The starting design was an antibody Fv directed against the phosphorylation-site region of HPr, a component of the bacterial phosphotransferase system (PTS). Experiments played no part in this work, and all structures and binding effects were computational predictions. Residues are numbered sequentially along each chain.

Target sequence: MTTEKILLASVNDVKDFVSAVTTANCDIDIAADRYVIDAKSIMGIFSLDLSKPLELRINSSDANEVDAVRQKISKFIIKD

Starting design: VH: QVQLVQSGGEVKKPGASVKVSCKASGYTFTNYFISWVRQAPGQGLEWMGWIRPKYGFANYEQKFQGRVTMTTDTSTGTAYMELRSLTSDDTAVYYCARLDGYFLSAVDVEPEVVWGQGTTVTVSS VL: DIQLTQSPDSLAVSLGERATINCKSSQSLYFSGNKKNLLAWYQQKPGQPPKLLIYWASTRASGVPDRFSGSGSGTDFTLTISSLQAEDVAVYYCQQLWSDPITFGGGTKVDIK

Modelled complex:
């Protein structure tokens, strides 16, 4: 499992993010506070507090698959 | 105490529009979805769509796409549903409801599912 | 879209006897993220909005009598009223919140025999 910190600052960010992750063959979750949701669920994402960074969980042990997901969502990833 | 209070019943002619209001109280209005659900006489519950006030995003069931508009006024905590081009098949009780959020909790938190009292819309010639 | 099929459409049960209502989903409602089945049961009496009875398939909402119980997982769910009372005459609906569009079962009317 690979984790990333992301920010989805607008409705358009959410739409673009969901479109990107929906093409992935692996399960992808978002954790925020006490919630864990399917990153492919637009209703699930809109349930969260999007003003805060979110923990993205890419549930794959295949480095190529993980890198493909990271490339698709790169604009949402927050650098520490 | 969470409450959803709807506008009064309406009688409409075919081809007209109706706009039903839903006044929310007892919670932070922007934190929760408002769903709209209707029930024709003697029939089951039919979900029409939801709106997320915090983000200004609405999603409609395909059957109603193009005929329905859901909006909110966050300053008054009020949700609205407008249904256009009415036919007799639109005669129903229309509910607003808070149906969301609690299903996704990772801890045991009881939901506050709340329904408005319903608004009867009758469409007749 | 997730279809919910309730059976039976109606049933009549003697006071104090068991009522059993089934709900079948066209796809699994088990969510691995929180390990819950995303299904609810509602009771609706004439002239009233629906009232939540059961959430997460088997958890009773506050104030709901313990004669109401929910069971099942995945695609097959059951609402049981262990000892029917006069005030339990109503229409019962299952509902999923797995994905939009939100969908309901067709309802089951429960009457006293």
């Amino acid at each position: 499992m690979t984790t990333e910190k992301i920010l989805l600052a607008s409705v358009n960010d959410v739409k673009d993010f969901v479109s990107a992750v929906t093409t992935a063959n692996c399960d992808i979750d978002i954790a925020a506070d006490r919630y864990v949701i399917d990153a492919k669920s637009i209703m699930g994402i809109f349930s969260l507090d999007l003003s805060k960074p979110l923990e993205l969980r890419i549930n794959s042990s295949d480095a190529n698959e993980v890198d493909a997901v990271r490339q698709k969502i790169s604009k949402f990833i927050i650098k520490d | 105490q969470v409450q959803l209070v709807q506008s009064g019943g309406e009688v409409k002619k075919p081809g007209a529009s109706v706009k039903v209001s839903c006044k929310a109280s007892g919670y932070t209005f922007t934190n929760y979805f408002i769903s709209w659900v209707r029930q024709a006489p003697g029939q089951g519950l039919e979900w029409m769509g939801w709106i997320r006030p915090k983000y200004g995003f609405a999603n409609y069931e395909q059957k109603f796409q193009g005929r329905v508009t859901m909006t909110t006024d966050t300053s008054t905590g009020t949700a609205y549903m407008e249904l256009r081009s009415l036919t007799s098949d639109d005669t129903a009780v229309y509910y607003c409801a808070r149906l969301d959020g609690y299903f996704l909790s990772a801890v045991d938190v009881e939901p506050e599912v709340v329904w408005g009292q319903g608004t009867t819309v009758t469409v007749s010639s | 879209d997730i279809q919910l099929t309730q059976s039976p459409d109606s049933l009549a049960v003697s006071l104090g006897e068991r009522a059993t209502i089934n709900c079948k989903s066209s796809q699994s409602l088990y969510f691995s993220g929180n390990k819950k089945n995303l299904l609810a049961w509602y009771q609706q009496k004439p002239g009233q909005p629906p009232k939540l009875l059961i959430y997460w398939a088997s958890t009773r909402a506050s104030g709901v009598p313990d004669r109401f119980s929910g069971s099942g997982s995945g695609t097959d769910f059951t609402l049981t009223i262990s000892s029917l009372q006069a005030e339990d005459v109503a229409v019962y609906y299952c509902q999923q919140l797995w994905s939009d569009p939100i969908t309901f079962g067709g309802g089951t009317k429960v009457d006293i025999k």

In the starting model, VH Phe33, Trp50, Tyr55 and Phe57 gathered around the target helix bearing Met43 and Phe46, while VH Lys54 formed a salt bridge with target Asp49. CDR-H3 and CDR-L1 lay along the neighbouring stretch of the target, from Arg34 to Asp38. Each step was compared with the parent sequence, meaning the best design up to that point.

The first step, VH Phe33Thr, was predicted to impair binding. The CDR-H1 phenylalanine had packed against target Met43, Phe46 and Ser47, whereas the variant could not be placed with confidence. Threonine was probably too short to span this largely nonpolar patch.

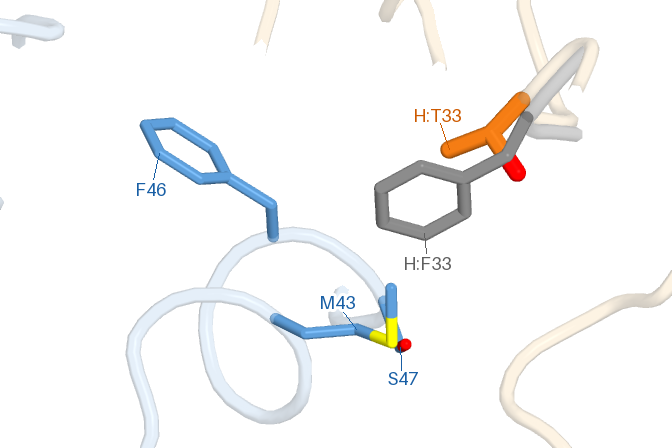
VH Phe33Thr is overlaid on the parent pose beside target Met43, Phe46 and Ser47, with the old side chain gray, the new one orange and target residues blue. Dashes in these pictures mark polar contacts in a single prediction; the text goes by what most predictions agree on, which may be fewer bonds.

With VL Gly33Leu, the design was predicted to bind worse. The glycine in CDR-L1 had only grazed target Val36, and no reliable pose emerged with leucine. The loop may have needed glycine's flexibility or lacked room for a branched side chain.

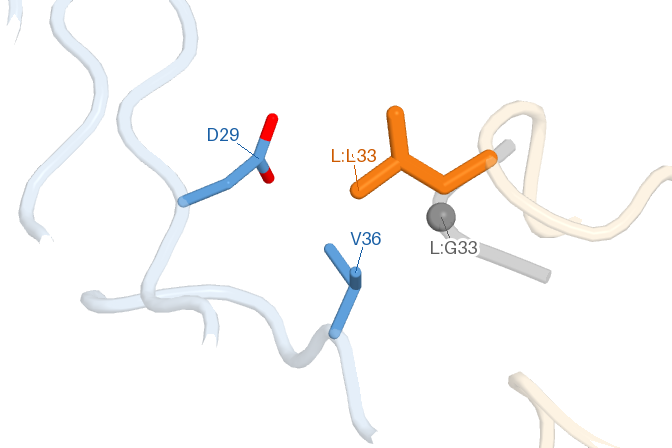
VL Gly33Leu is shown with target Asp29 and Val36.

The next step combined VH Trp50Ile with VH Leu104Tyr and was predicted to impair binding. Trp50 in CDR-H2 had rested on target Met43, and Leu104 in CDR-H3 on target Tyr35 and Ile37. The variant's placement was uncertain, and the loss of a broad ring at one site could not be separated from added bulk at the other.

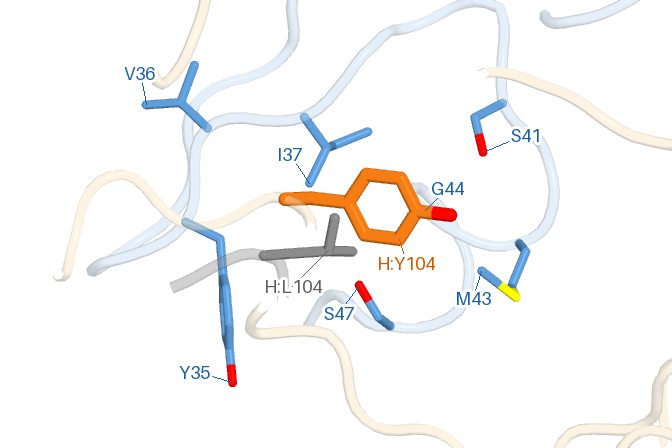
VH Leu104Tyr is shown with target Tyr35, Val36, Ile37, Ser41, Met43, Gly44 and Ser47.

VL Phe31Gln gave a design predicted to bind worse. This CDR-L1 ring had covered target Val36, Ile37 and Asp38, and a flexible, polar amide was presumably a poor substitute on that strand. The model offered no dependable pose for it.

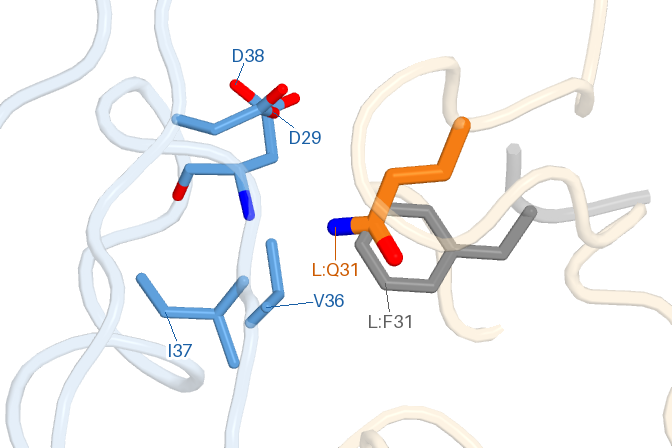
VL Phe31Gln is shown with target Asp29, Val36, Ile37 and Asp38.

VH Val109Ile was predicted to leave binding about the same. The longer CDR-H3 side chain turned a glancing contact with target Arg34 into packing, and VH Ala106 settled against target Tyr35. These additions apparently counted for little, and the edit was not kept.

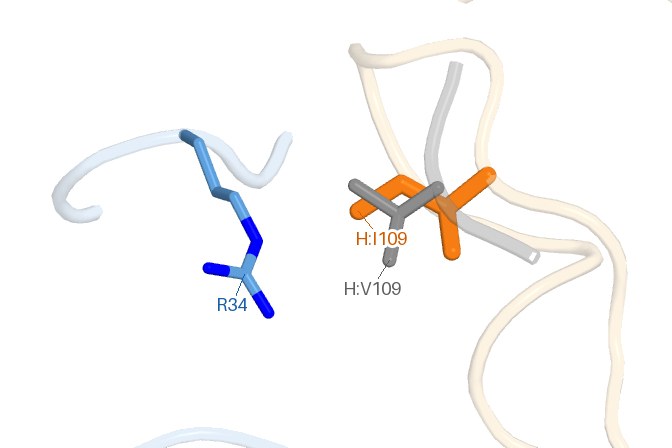
VH Val109Ile is shown with target Arg34.

Together, VH Phe33Ser and VH Leu104Phe were predicted to impair binding. Serine removed the ring that had lain over target Met43, Phe46 and Ser47, while phenylalanine enlarged the residue facing target Tyr35 and Ile37. No trustworthy pose was obtained. The earlier threonine result suggested that the first edit could have been enough, but the effect of the second remained unknown.

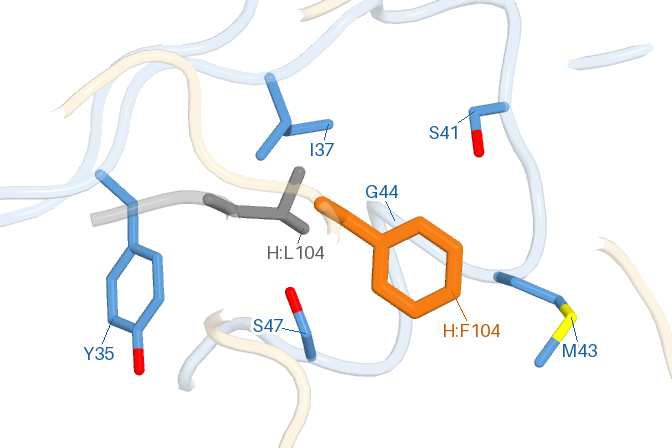
VH Leu104Phe is shown with target Tyr35, Ile37, Ser41, Met43, Gly44 and Ser47.

The design carrying VH Arg52Trp was predicted to bind worse. Arginine had reached from CDR-H2 to hydrogen-bond with the backbone of target Phe46. The variant's position was unresolved, but a rigid, bulky indole plausibly could not reproduce that approach.

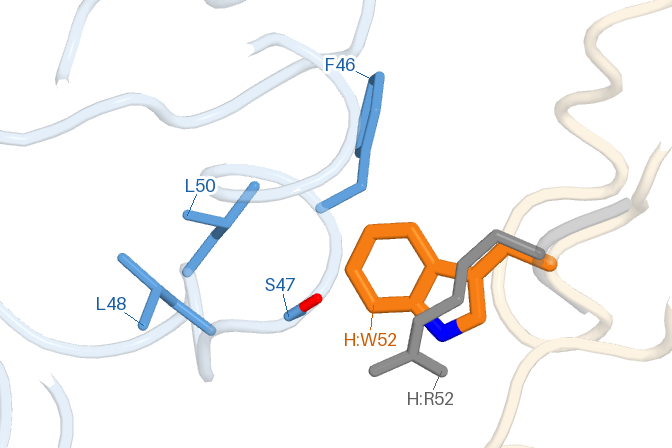
VH Arg52Trp is overlaid on the parent pose beside target Phe46, Ser47, Leu48 and Leu50.

Pairing VH Tyr55Met with VL Phe31Leu was predicted to impair binding. Tyr55 had packed on target Phe46 and Leu50 and hydrogen-bonded to the backbone of target Leu48 and Leu50, a dual role for which methionine is poorly equipped. Leucine meanwhile replaced the ring over target Val36 to Asp38. The complex could not be modelled with confidence, and either edit might have been responsible.

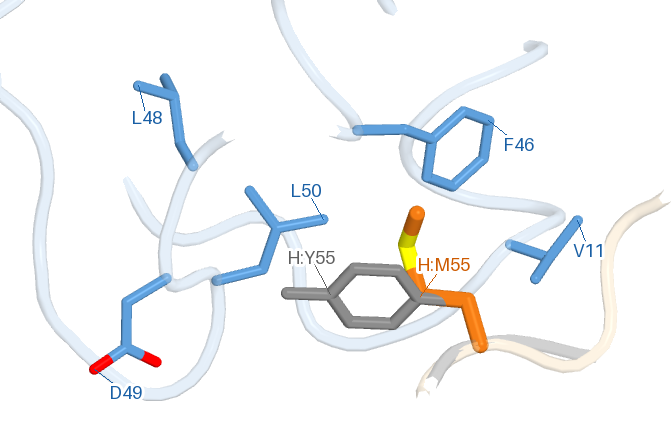
VH Tyr55Met is overlaid on the parent pose beside target Val11, Phe46, Leu48, Asp49 and Leu50.

VL Asn34Thr was predicted to improve binding. The asparagine in CDR-L1 had made no lasting contact with the target, whereas threonine packed against target Val36. Its methyl group probably suited the valine better than an amide had. This variant became the parent sequence.

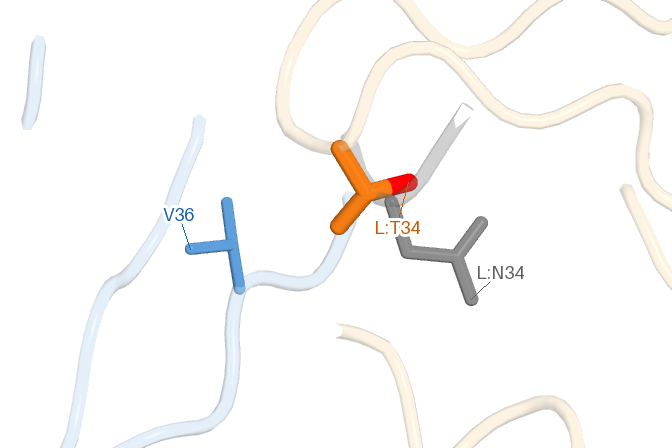
VL Asn34Thr is shown with target Val36.

After VH Phe29Gly and VL Trp98Arg were introduced together, the design was predicted to bind better. VH position 29 had no persistent target contact before or after. In CDR-L3, however, a tryptophan that had merely brushed target Asp38 and Ser41 gave way to an arginine forming a salt bridge with Asp38. Hydrogen bonds also appeared between the backbones of VH Ala106 and target Val36, and between VL Ser32 and target Asp27, while VL Leu97 replaced VL Ile102 against target Met43. Charge pairing was a plausible explanation, although neither edit was tested alone. Both were carried forward.

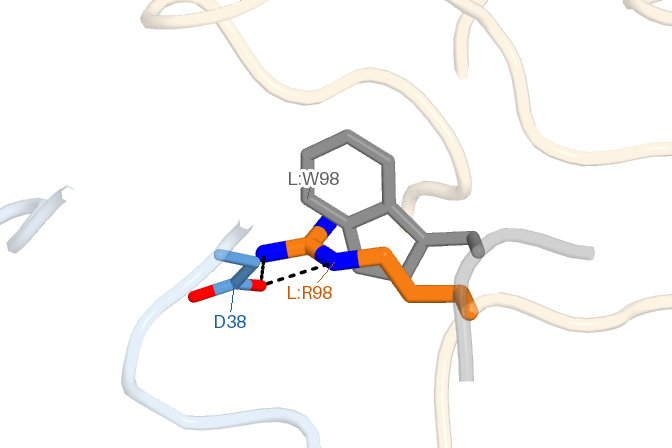
VL Trp98Arg is shown with target Asp38.

For VH Val107Tyr, predicted binding was essentially unchanged. The CDR-H3 valine had packed on target Arg34 and Tyr35, but tyrosine only skimmed target Arg34 and Val36. The new hydrogen bonds from VH Ala106 and VL Ser32 disappeared, perhaps offset by VL Phe31 packing on target Val36. The parent sequence was retained.

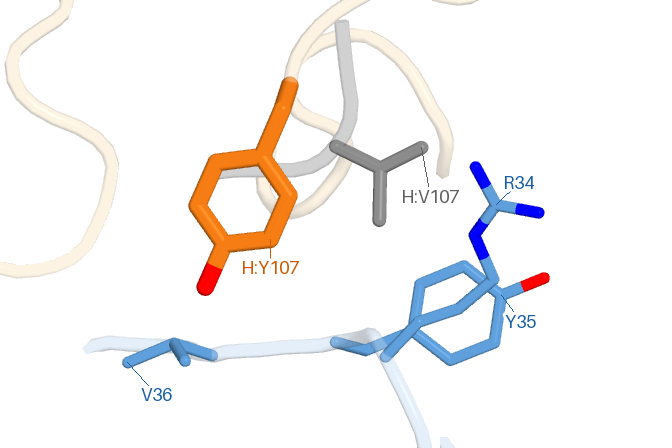
VH Val107Tyr is shown with target Arg34, Tyr35 and Val36.

The combination of VH Phe33Met and VL Asp100Asn was predicted to impair binding severely. It replaced the ring on target Met43, Phe46 and Ser47 with a flexible chain and neutralised a CDR-L3 residue that had packed on target Ile42. No credible pose remained, and the loss could not be apportioned between the edits.

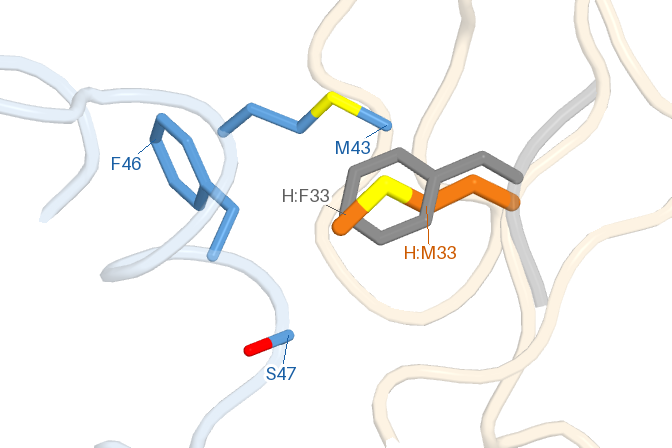
VH Phe33Met is shown with target Met43, Phe46 and Ser47.

With VH Phe33Leu alone, the design was predicted to bind worse. Leucine still touched target Met43 but no longer packed on Phe46 or Ser47, and VH Val107 lost target Tyr35. A new hydrogen bond from VH Asn31 to the backbone of target Ser47 and the return of VL Ile102 to target Met43 did not compensate. Hydrophobicity alone thus seemed insufficient here without the breadth of a ring.

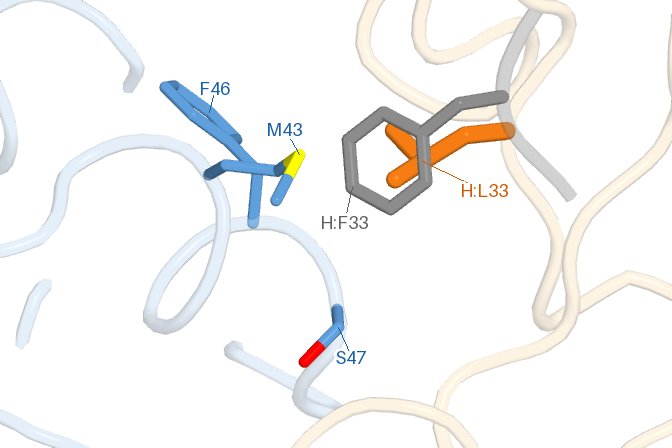
VH Phe33Leu is shown with target Met43, Phe46 and Ser47.

VH Arg52Gln and VH Asp108Glu were jointly predicted to improve binding. Glutamine preserved the hydrogen bond to the backbone of target Phe46 and also packed against that residue, consistent with a site that suited a slender, flexible donor better than tryptophan. Neither acid at CDR-H3 position 108 engaged the target consistently. Elsewhere, VH Asn31 hydrogen-bonded to the backbone of target Ser47, and VL Ile102 packed on target Met43. Both edits entered the parent sequence, their separate contributions unresolved.

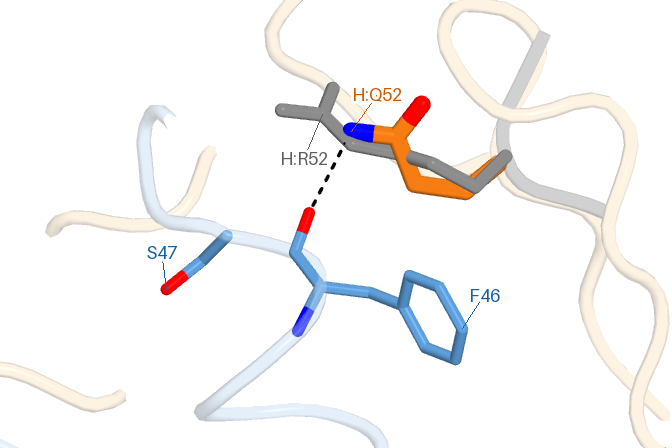
VH Arg52Gln is shown with target Phe46 and Ser47.

VL Pro101Tyr yielded a design predicted to bind better. Neither residue made a steady target contact, but the adjacent VL Asp100 gained packing and a hydrogen bond with target Ser41, along with a hydrogen bond to the backbone of target Ile42. VL Ile102 lost its contact with target Met43. The benefit was probably indirect, with removal of the proline letting CDR-L3 settle differently, and the edit was kept.

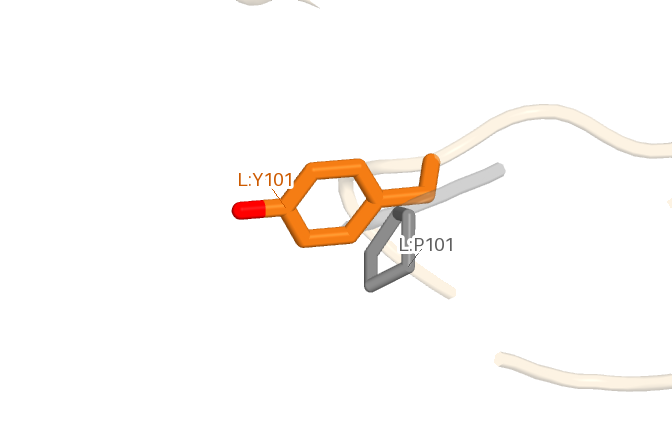
VL Pro101Tyr is shown with no target residue near enough to be drawn.

This last variant was the best overall. It carried VH Phe29Gly, Arg52Gln and Asp108Glu together with VL Asn34Thr, Trp98Arg and Pro101Tyr, and it was predicted to bind far better than the starting design, with a confidently modelled interface.

Final design: VH: QVQLVQSGGEVKKPGASVKVSCKASGYTGTNYFISWVRQAPGQGLEWMGWIQPKYGFANYEQKFQGRVTMTTDTSTGTAYMELRSLTSDDTAVYYCARLDGYFLSAVEVEPEVVWGQGTTVTVSS VL: DIQLTQSPDSLAVSLGERATINCKSSQSLYFSGTKKNLLAWYQQKPGQPPKLLIYWASTRASGVPDRFSGSGSGTDFTLTISSLQAEDVAVYYCQQLRSDYITFGGGTKVDIK

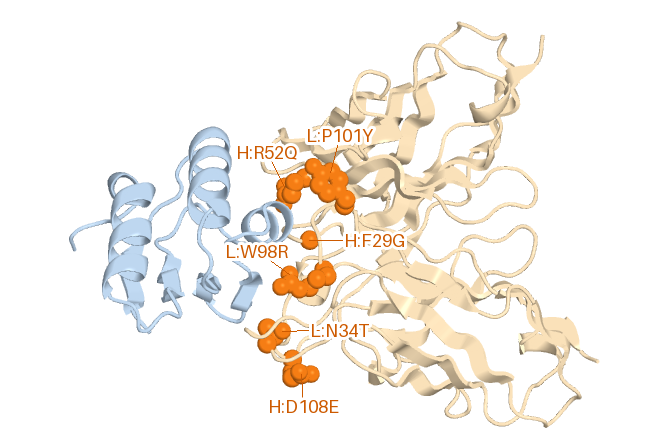
The final complex is shown with the target pale blue, the binder pale orange and the side chains that differ from the start as orange spheres.

Taken together, the predictions favoured an aromatic cover for the target surface around Ile42, Met43 and Phe46. The clearest requirement was phenylalanine at VH 33, accompanied by VH Trp50, Tyr55 and Phe57, none of which was varied alone. Exposed target backbone was met by hydrogen bonds from VH Asn31, Gln52 and Tyr55 and from VL Asp100, the last seemingly helped by having tyrosine rather than proline beside it. Along the target strand, the models favoured a ring at VL 31 over Ile37 and Asp38, a small threonine at VL 34 against Val36 and, less certainly, a positive charge at VL 98 opposite Asp38. They argued against smaller or non-aromatic residues at VH 33, a polar replacement for VL Phe31, and bulk at VL 33 or VH 52. Larger side chains at VH 107 and 109, near target Arg34, brought no predicted gain.